# Fitting a minibinder to a DUF4760 protein

How do you cover a greasy patch with charges all around it? That is the problem on our target, a DUF4760 domain-containing protein from Acinetobacter baumannii, where aromatic and aliphatic side chains on helices lie among acidic and basic ones. Every structure and binding effect here comes from calculation, not experiment.

The target: GMNFTKLACEELADNPEENDVIMTILNHYEFIASGIFEKALDEEIYKRMKKGILVRDWKTLEPYVMELRRKENRKAIYAETQRLAEKWENDKGPSSKFWRR

Our starting binder, 94 residues long: MSLEELEKELERGDLSNDEAKKLILKALKQVKDPEAKKELSYLIERILDDPSAIDEIKEEYKDERNYQLRVVAKLVLKAFKIVYKNNKEFRFSQ

Structure prediction before any mutation:
């Protein structure tokens, strides 16, 4: 929320522990998302493991990412993570089908 | 790029984290067996969750009977060990 937006506006050196945690989470998701879209990783396995938490974490960290993109003037920062989170949020896949009952 | 070529690239000793990331993805893309691909996806998650386990996982794969899985897992573990050896500066670039 507001704390994440404020944190992104500040220099990374000012809040090193908080930014390191956030960047670690986002970097791991970006590696996984890149691997999924390049067909290097199995999307179905990762969706079963991570769908809920990836979508939740993207929504929580989105203000941070958007401010980073604005500050760095780079629209591609964590773009694959965003693409995957949006795909999984709109997906009627295993979680949707398996819980129809 | 062949798995032998990927292994030689890992031996350069001056790889950046981005270069190691690319080599990991290239190695993973060579796996066509769906079950091996699933196993490697679990492996990646284990490494990301606990990088200190890399050497233990390497020993688990030493006797793996599936040739492609054994070779690719070895390459992936070696690349991640390089990445996490540099881990104070480690971030996959965006």
């Amino acid at each position: 929320g507001m704390n994440f937006t404020k944190l992104a506006c500040e220099e990374l050196a000012d809040n090193p522990e908080e930014n390191d945690v956030i960047m670690t989470i986002l970097n791991h998701y970006e590696f996984i998302a890149s691997g999924i879209f390049e067909k290097a990783l199995d999307e179905e396995i990762y969706k079963r493991m991570k769908k809920g938490i990836l979508v939740r974490d993207w929504k929580t960290l989105e203000p941070y990412v958007m401010e980073l993109r604005r500050k760095e003037n780079r629209k591609a920062i964590y773009a694959e993570t965003q693409r995957l989170a949006e795909k999984w949020e709109n997906d009627k896949g295993p979680s949707s089908k398996f819980w129809r009952r | 790029m062949s798995l032998e070529e990927l292994e030689k690239e890992l031996e350069r000793g001056d790889l950046s984290n981005d270069e190691a990331k690319k080599l990991i993805l290239k190695a993973l893309k060579q796996v066509k067996d769906p079950e091996a691909k699933k196993e490697l996806s679990y492996l990646i998650e284990r490494i990301l969750d606990d990088p200190s386990a890399i050497d233990e996982i390497k020993e688990e794969y030493k006797d793996e009977r599936n040739y492609q899985l054994r070779v690719v897992a070895k390459l992936v573990l070696k690349a991640f060990k390089i990445v996490y050896k540099n881990n104070k500066e480690f971030r996959f670039s965006q």

Each variant is built from, and compared with, the best design so far, which we call the reference.

## 1. Q30I

We begin with Q30I, in the binder's second helix, and predicted binding is about the same. Neither glutamine nor isoleucine keeps contact with the target, so the added hydrophobic surface has no partner there. Gln30 stays.

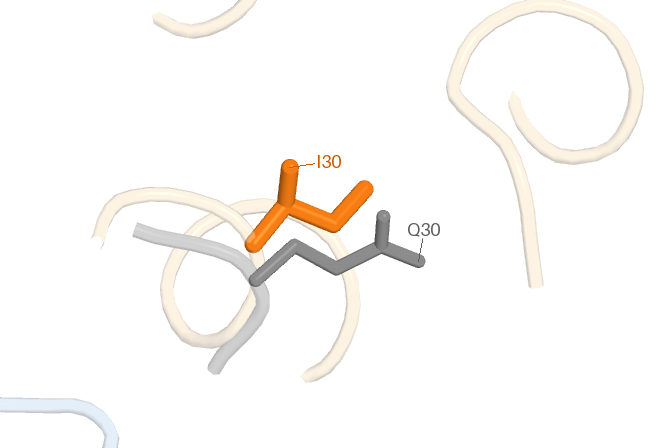
Q30I, with no target residue near enough to draw; close-ups show old side chains in gray, new ones in orange and target residues in blue. In every panel, a dashed line is a polar contact in that particular model; the text follows the consensus of the predictions, so the two can differ.

## 2. R91E

R91E reverses a charge in the binder's tail and makes little difference to predicted binding. Arginine rests against the target's Met23, while glutamate only grazes Asn27. The Met23 contact seems dispensable, but we keep the reference.

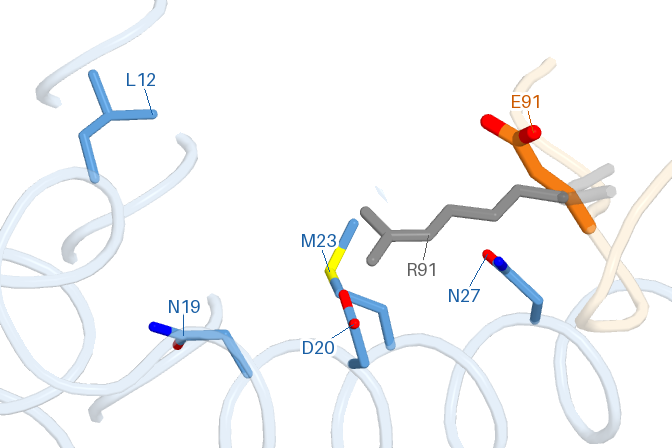
R91E with the target's Asp20, Met23 and Asn27.

## 3. F80I

With F80I, in the fifth helix, the binder is far less likely to bind, by the model. Phe80 lies against the target's Phe31; with isoleucine, no reliable complex emerges. A shorter, branched side chain probably cannot replace that broad aromatic face. Phe80 stays.

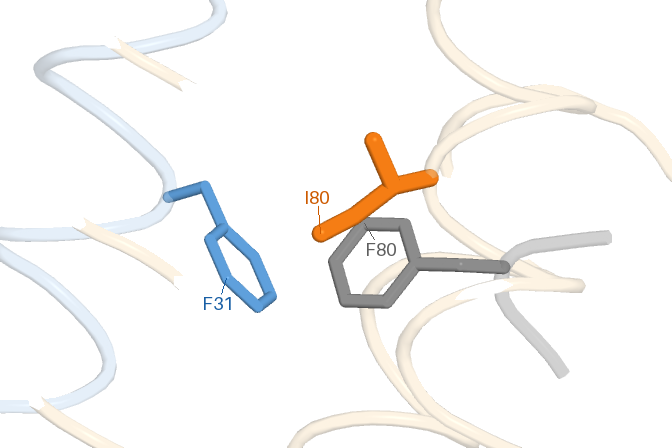
F80I beside the target's Phe31.

## 4. S41A

S41A, in the third helix, leaves predicted binding essentially level. Losing the hydroxyl removes a hydrogen bond to the backbone of the target's Asp42, and the binder's Tyr42 lets go of Ile45. Alanine still touches the target's Tyr46 and keeps the backbone hydrogen bond to it, which may be enough. The reference stands.

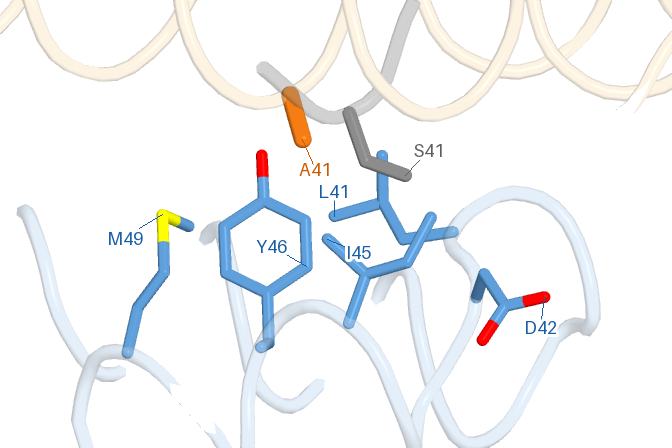
S41A with the target's Asp42, Ile45 and Tyr46.

## 5. E19Q and K22R

Together, E19Q and K22R are predicted to strengthen binding. Both sit in the second helix, and neither position holds a steady target contact before or after, so contacts don't explain the gain. Removing a negative charge might help indirectly, but we cannot separate the two substitutions. Both enter the new reference.

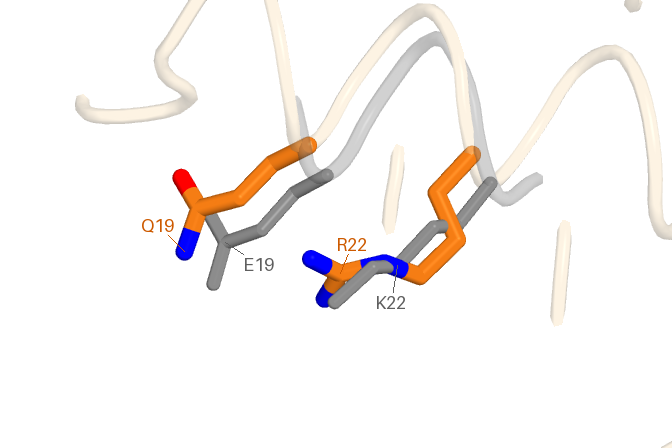
E19Q and K22R, with no target residue near enough to draw.

## 6. I44Y

I44Y, in the third helix, is predicted to bind much worse. Isoleucine nestles against the target's Phe31 and Leu41, whereas the tyrosine variant cannot be placed on the target with confidence. A large ring with a polar tip presumably overfills this hydrophobic space. We discard it.

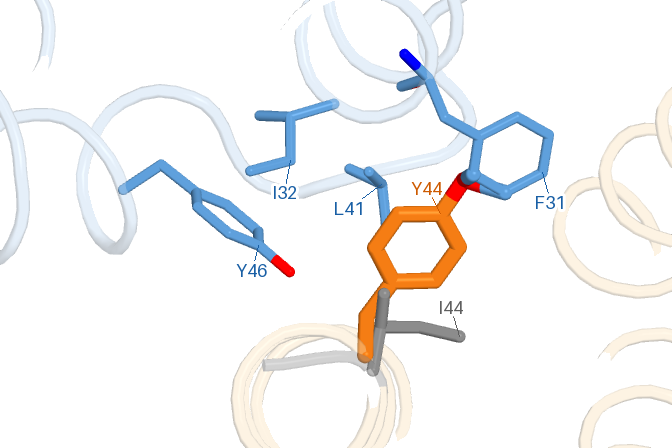
I44Y among the target's Phe31, Ile32, Leu41 and Tyr46.

## 7. K38Y

Predicted binding hardly moves with K38Y, also in the third helix. Lysine lies along the target's Asp42 and Ile45; tyrosine keeps only Ile45. The binder's Lys37 and Ser41 lose their hydrogen bonds to the target's backbone, and Ile44 leaves Leu41. Perhaps the ring compensates, but we retain lysine.

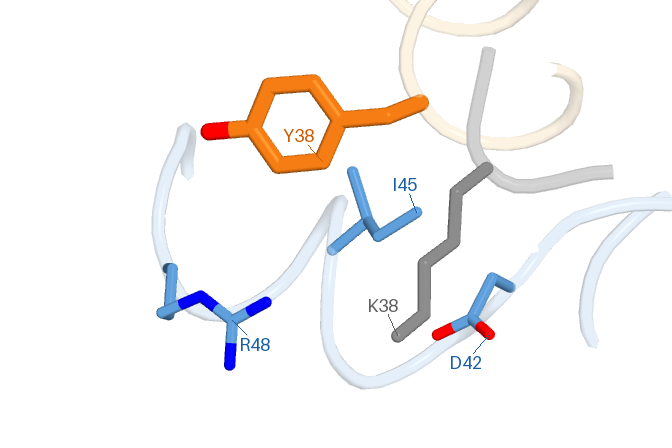
K38Y with the target's Asp42, Ile45 and Arg48.

## 8. Y42L

One turn along, Y42L makes predicted binding stronger. Leucine meets the same target residues as tyrosine, Ile45 and Met49, and a compact aliphatic group may fit them more snugly. Elsewhere, the binder's Arg91 gains a salt bridge with Asp20, which could contribute, while Lys38 leaves Ile45. This becomes our reference.

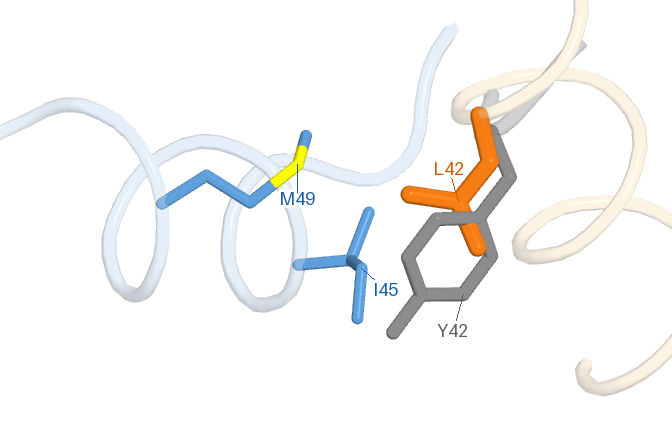
Y42L against the target's Ile45 and Met49.

## 9. L42A

Trim the same position with L42A, and predicted binding is far weaker. Alanine loses the target's Ile45 and scarcely reaches Met49, while the binder's Leu28 and Ile44 both come away from Leu41. A methyl group appears too small to cover this patch. Leu42 stays.

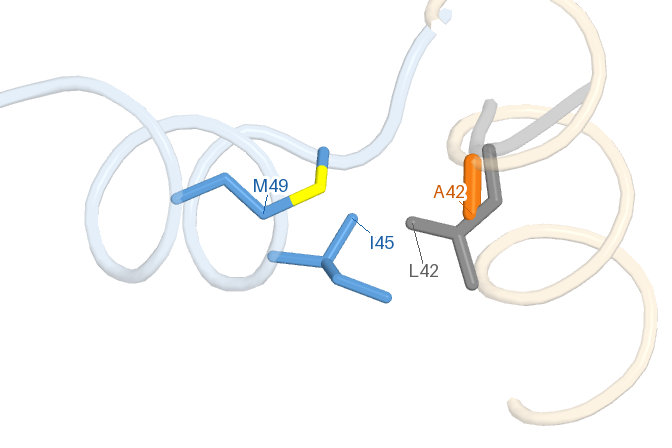
L42A with the target's Ile45 and Met49.

## 10. I24V

I24V, in the second helix, is predicted to bind about as well as the reference. Valine still touches the target's Phe31, so the missing carbon seems affordable. The binder's Tyr84 gains a hydrogen bond to His28, while Phe90 releases Asn27 and His28, and Ile44 releases Leu41. We keep isoleucine.

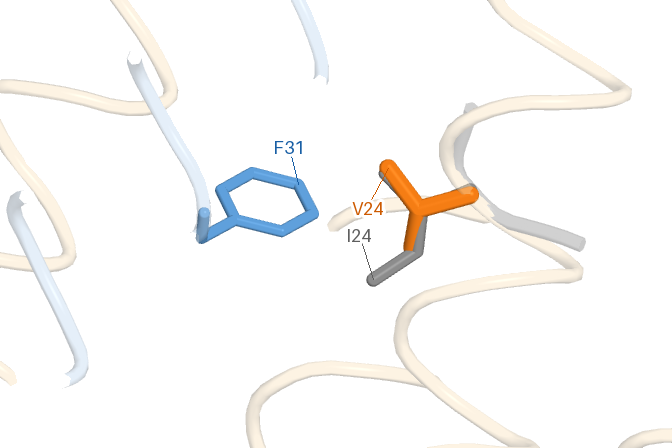
I24V beside the target's Phe31.

## 11. L42K

L42K is predicted to weaken binding. Lysine keeps leucine's contact with the target's Ile45 but loses Met49; the binder's Lys38 regains Ile45, and Phe90 leaves His28. Lysine's carbon chain probably offers some cover, but its charged tip suits this greasy patch poorly. Leucine remains.

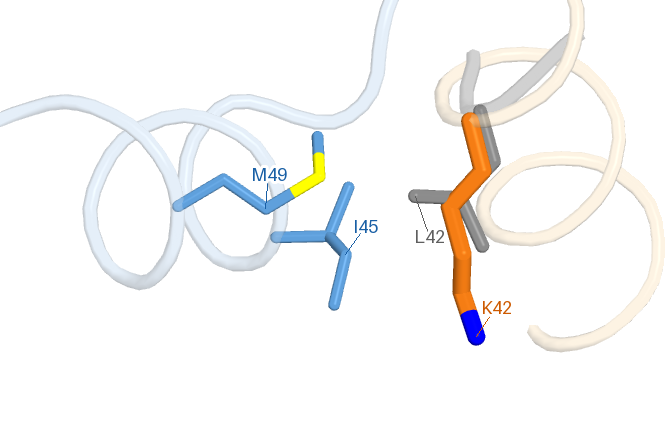
L42K with the target's Ile45 and Met49.

## 12. K38L and R91A

Pairing K38L with R91A gives weaker predicted binding. Position 38 trades the target's Asp42 for Ile45, and position 91 trades its Asp20 salt bridge for contact with Asn27. The binder shifts: Lys29 and Glu45 find hydrogen bonds to Glu38 and His28, but Lys37 and Ser41 lose theirs to the target's backbone, and Leu42 leaves Ile45. We cannot blame either substitution alone, and keep neither.

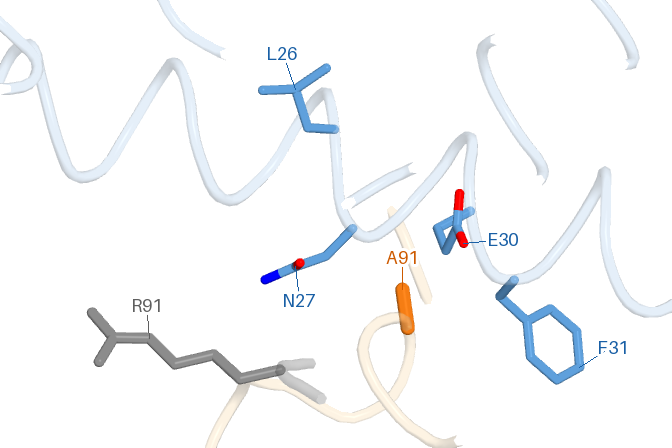
R91A near the target's Asn27, Glu30 and Phe31, with the old binder laid onto the new pose.

## 13. K38R

K38R leaves predicted binding much as it was. The charge is conserved, though arginine leans on the target's Ile45 instead of Asp42. With tyrosine also tolerated, this position looks fairly permissive. The reference is unchanged.

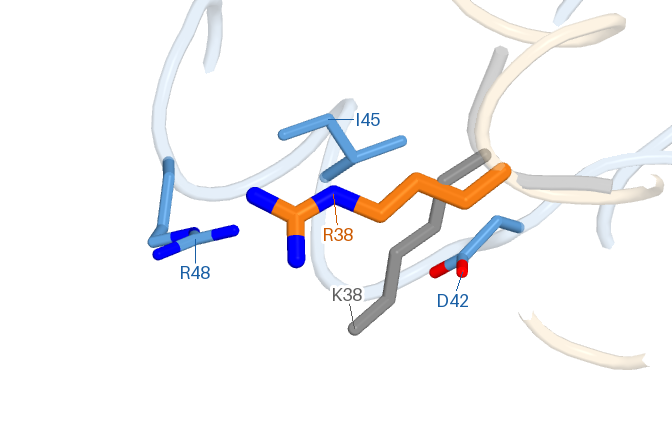
K38R with the target's Asp42, Ile45 and Arg48.

## 14. I44V

The I44V variant is more likely to bind, by the model. Valine keeps the target's Leu41 and gives up Phe31, so added contact is not the explanation. Recall the tyrosine here: both results suggest a tight space, where less bulk may let the helix settle. Val44 goes into the reference.

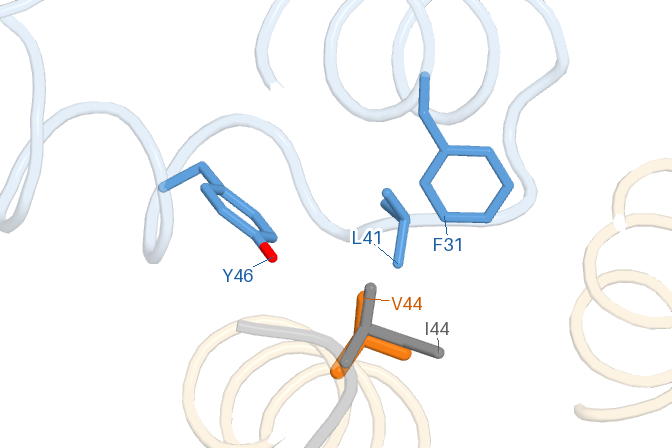
I44V among the target's Phe31, Leu41 and Tyr46.

## 15. K29R and F92L

K29R with F92L has no clear effect on predicted binding. In the second helix, arginine keeps the target's Ala40 and also reaches Glu38, hydrogen bonding to its backbone. In the tail, leucine loses phenylalanine's faint touch on Asn27. The effects may be small or may cancel, and neither is carried forward.

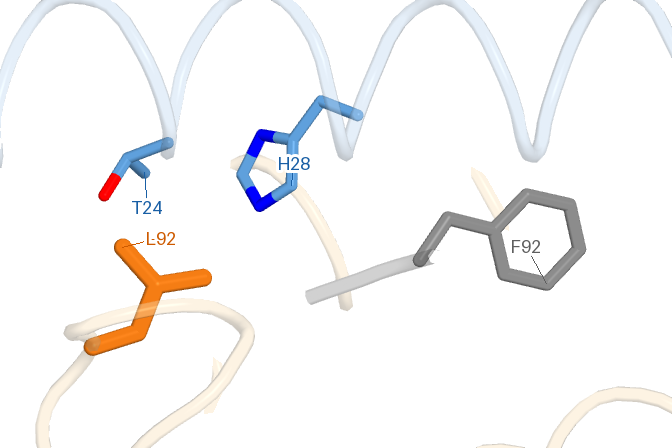
F92L near the target's Thr24 and His28, with the old binder laid onto the new pose.

## 16. E45R and F92E

Combine E45R, in the third helix, with F92E, and the design is predicted to bind worse. Arginine still contacts the target's Tyr46, Met49 and Lys50, but the Lys50 salt bridge gives way to like charges side by side. Glu92 makes no steady contact. Amid other rearrangements, the binder's Asp49 pairs with Lys50 and Leu42 loses Met49. The charge reversal at 45 is a plausible cause, though it is not isolated. We drop both.

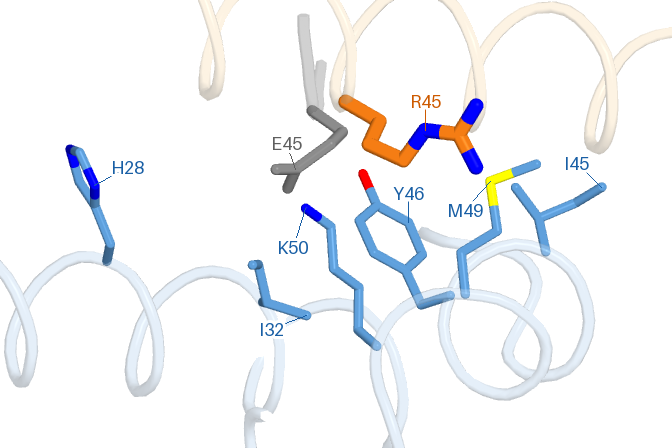
E45R with the target's Tyr46, Met49 and Lys50.

## 17. D18K

With D18K, in the second helix, predicted binding is roughly unchanged. Neither side chain engages the target steadily, so simply making this helix more positive does not appear to help. Asp18 stays.

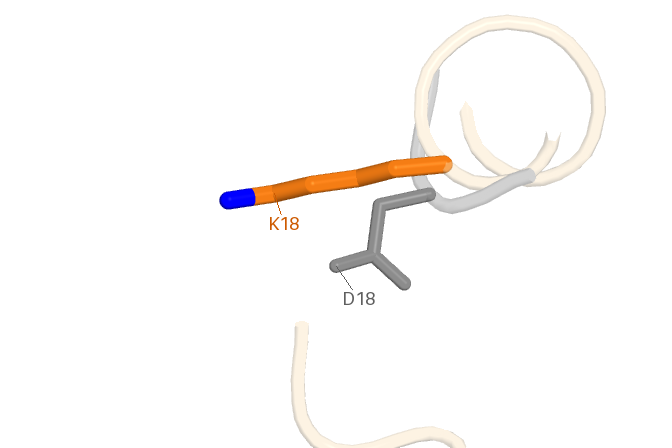
D18K, with no target residue near enough to draw.

## What this target wants

The best design carries E19Q, K22R, Y42L and I44V, and is predicted to bind far better than the start, with a confidently modelled interface.

Its sequence: MSLEELEKELERGDLSNDQAKRLILKALKQVKDPEAKKELSLLVERILDDPSAIDEIKEEYKDERNYQLRVVAKLVLKAFKIVYKNNKEFRFSQ

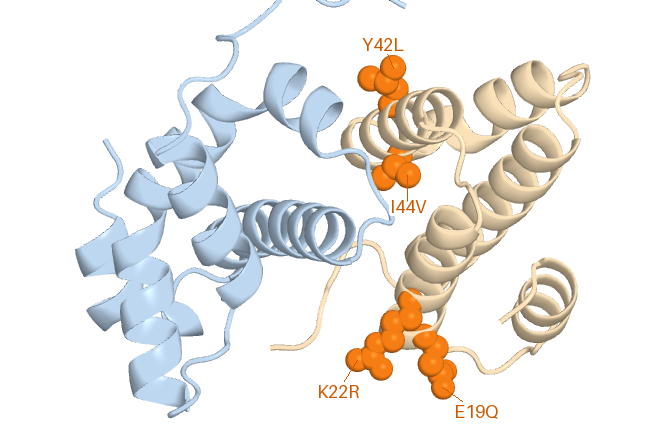
The final complex, with the target pale blue, the binder pale orange and side chains that differ from the start as orange spheres.

The predictions favor a closely fitted hydrophobic center. The target's Phe31 is surrounded by the binder's Lys21, Ile24, Leu25, Phe80 and Phe90, and position 80 prefers its aromatic ring to isoleucine. The binder's Leu28 covers Ala40 and Leu41, and Leu48 covers His28 and Ile32. Size matters at two neighboring spots: a medium aliphatic side chain at 42, against Ile45 and Met49, and a small branched one at 44, against Leu41.

Around this center, the modelled binder's Lys37 and Ser41 hydrogen bond to the target's backbone, though the serine hydroxyl seems optional. Glu45 pairs with the target's Lys50 and is probably worth keeping acidic. Gln19 and Arg22 are favored as a pair, without direct contact.

The predictions argue against a tiny or charged side chain at 42 and a bulky ring at 44. They also suggest that fit counts for more than extra contact, since both single substitutions that improve predicted binding make a side chain smaller.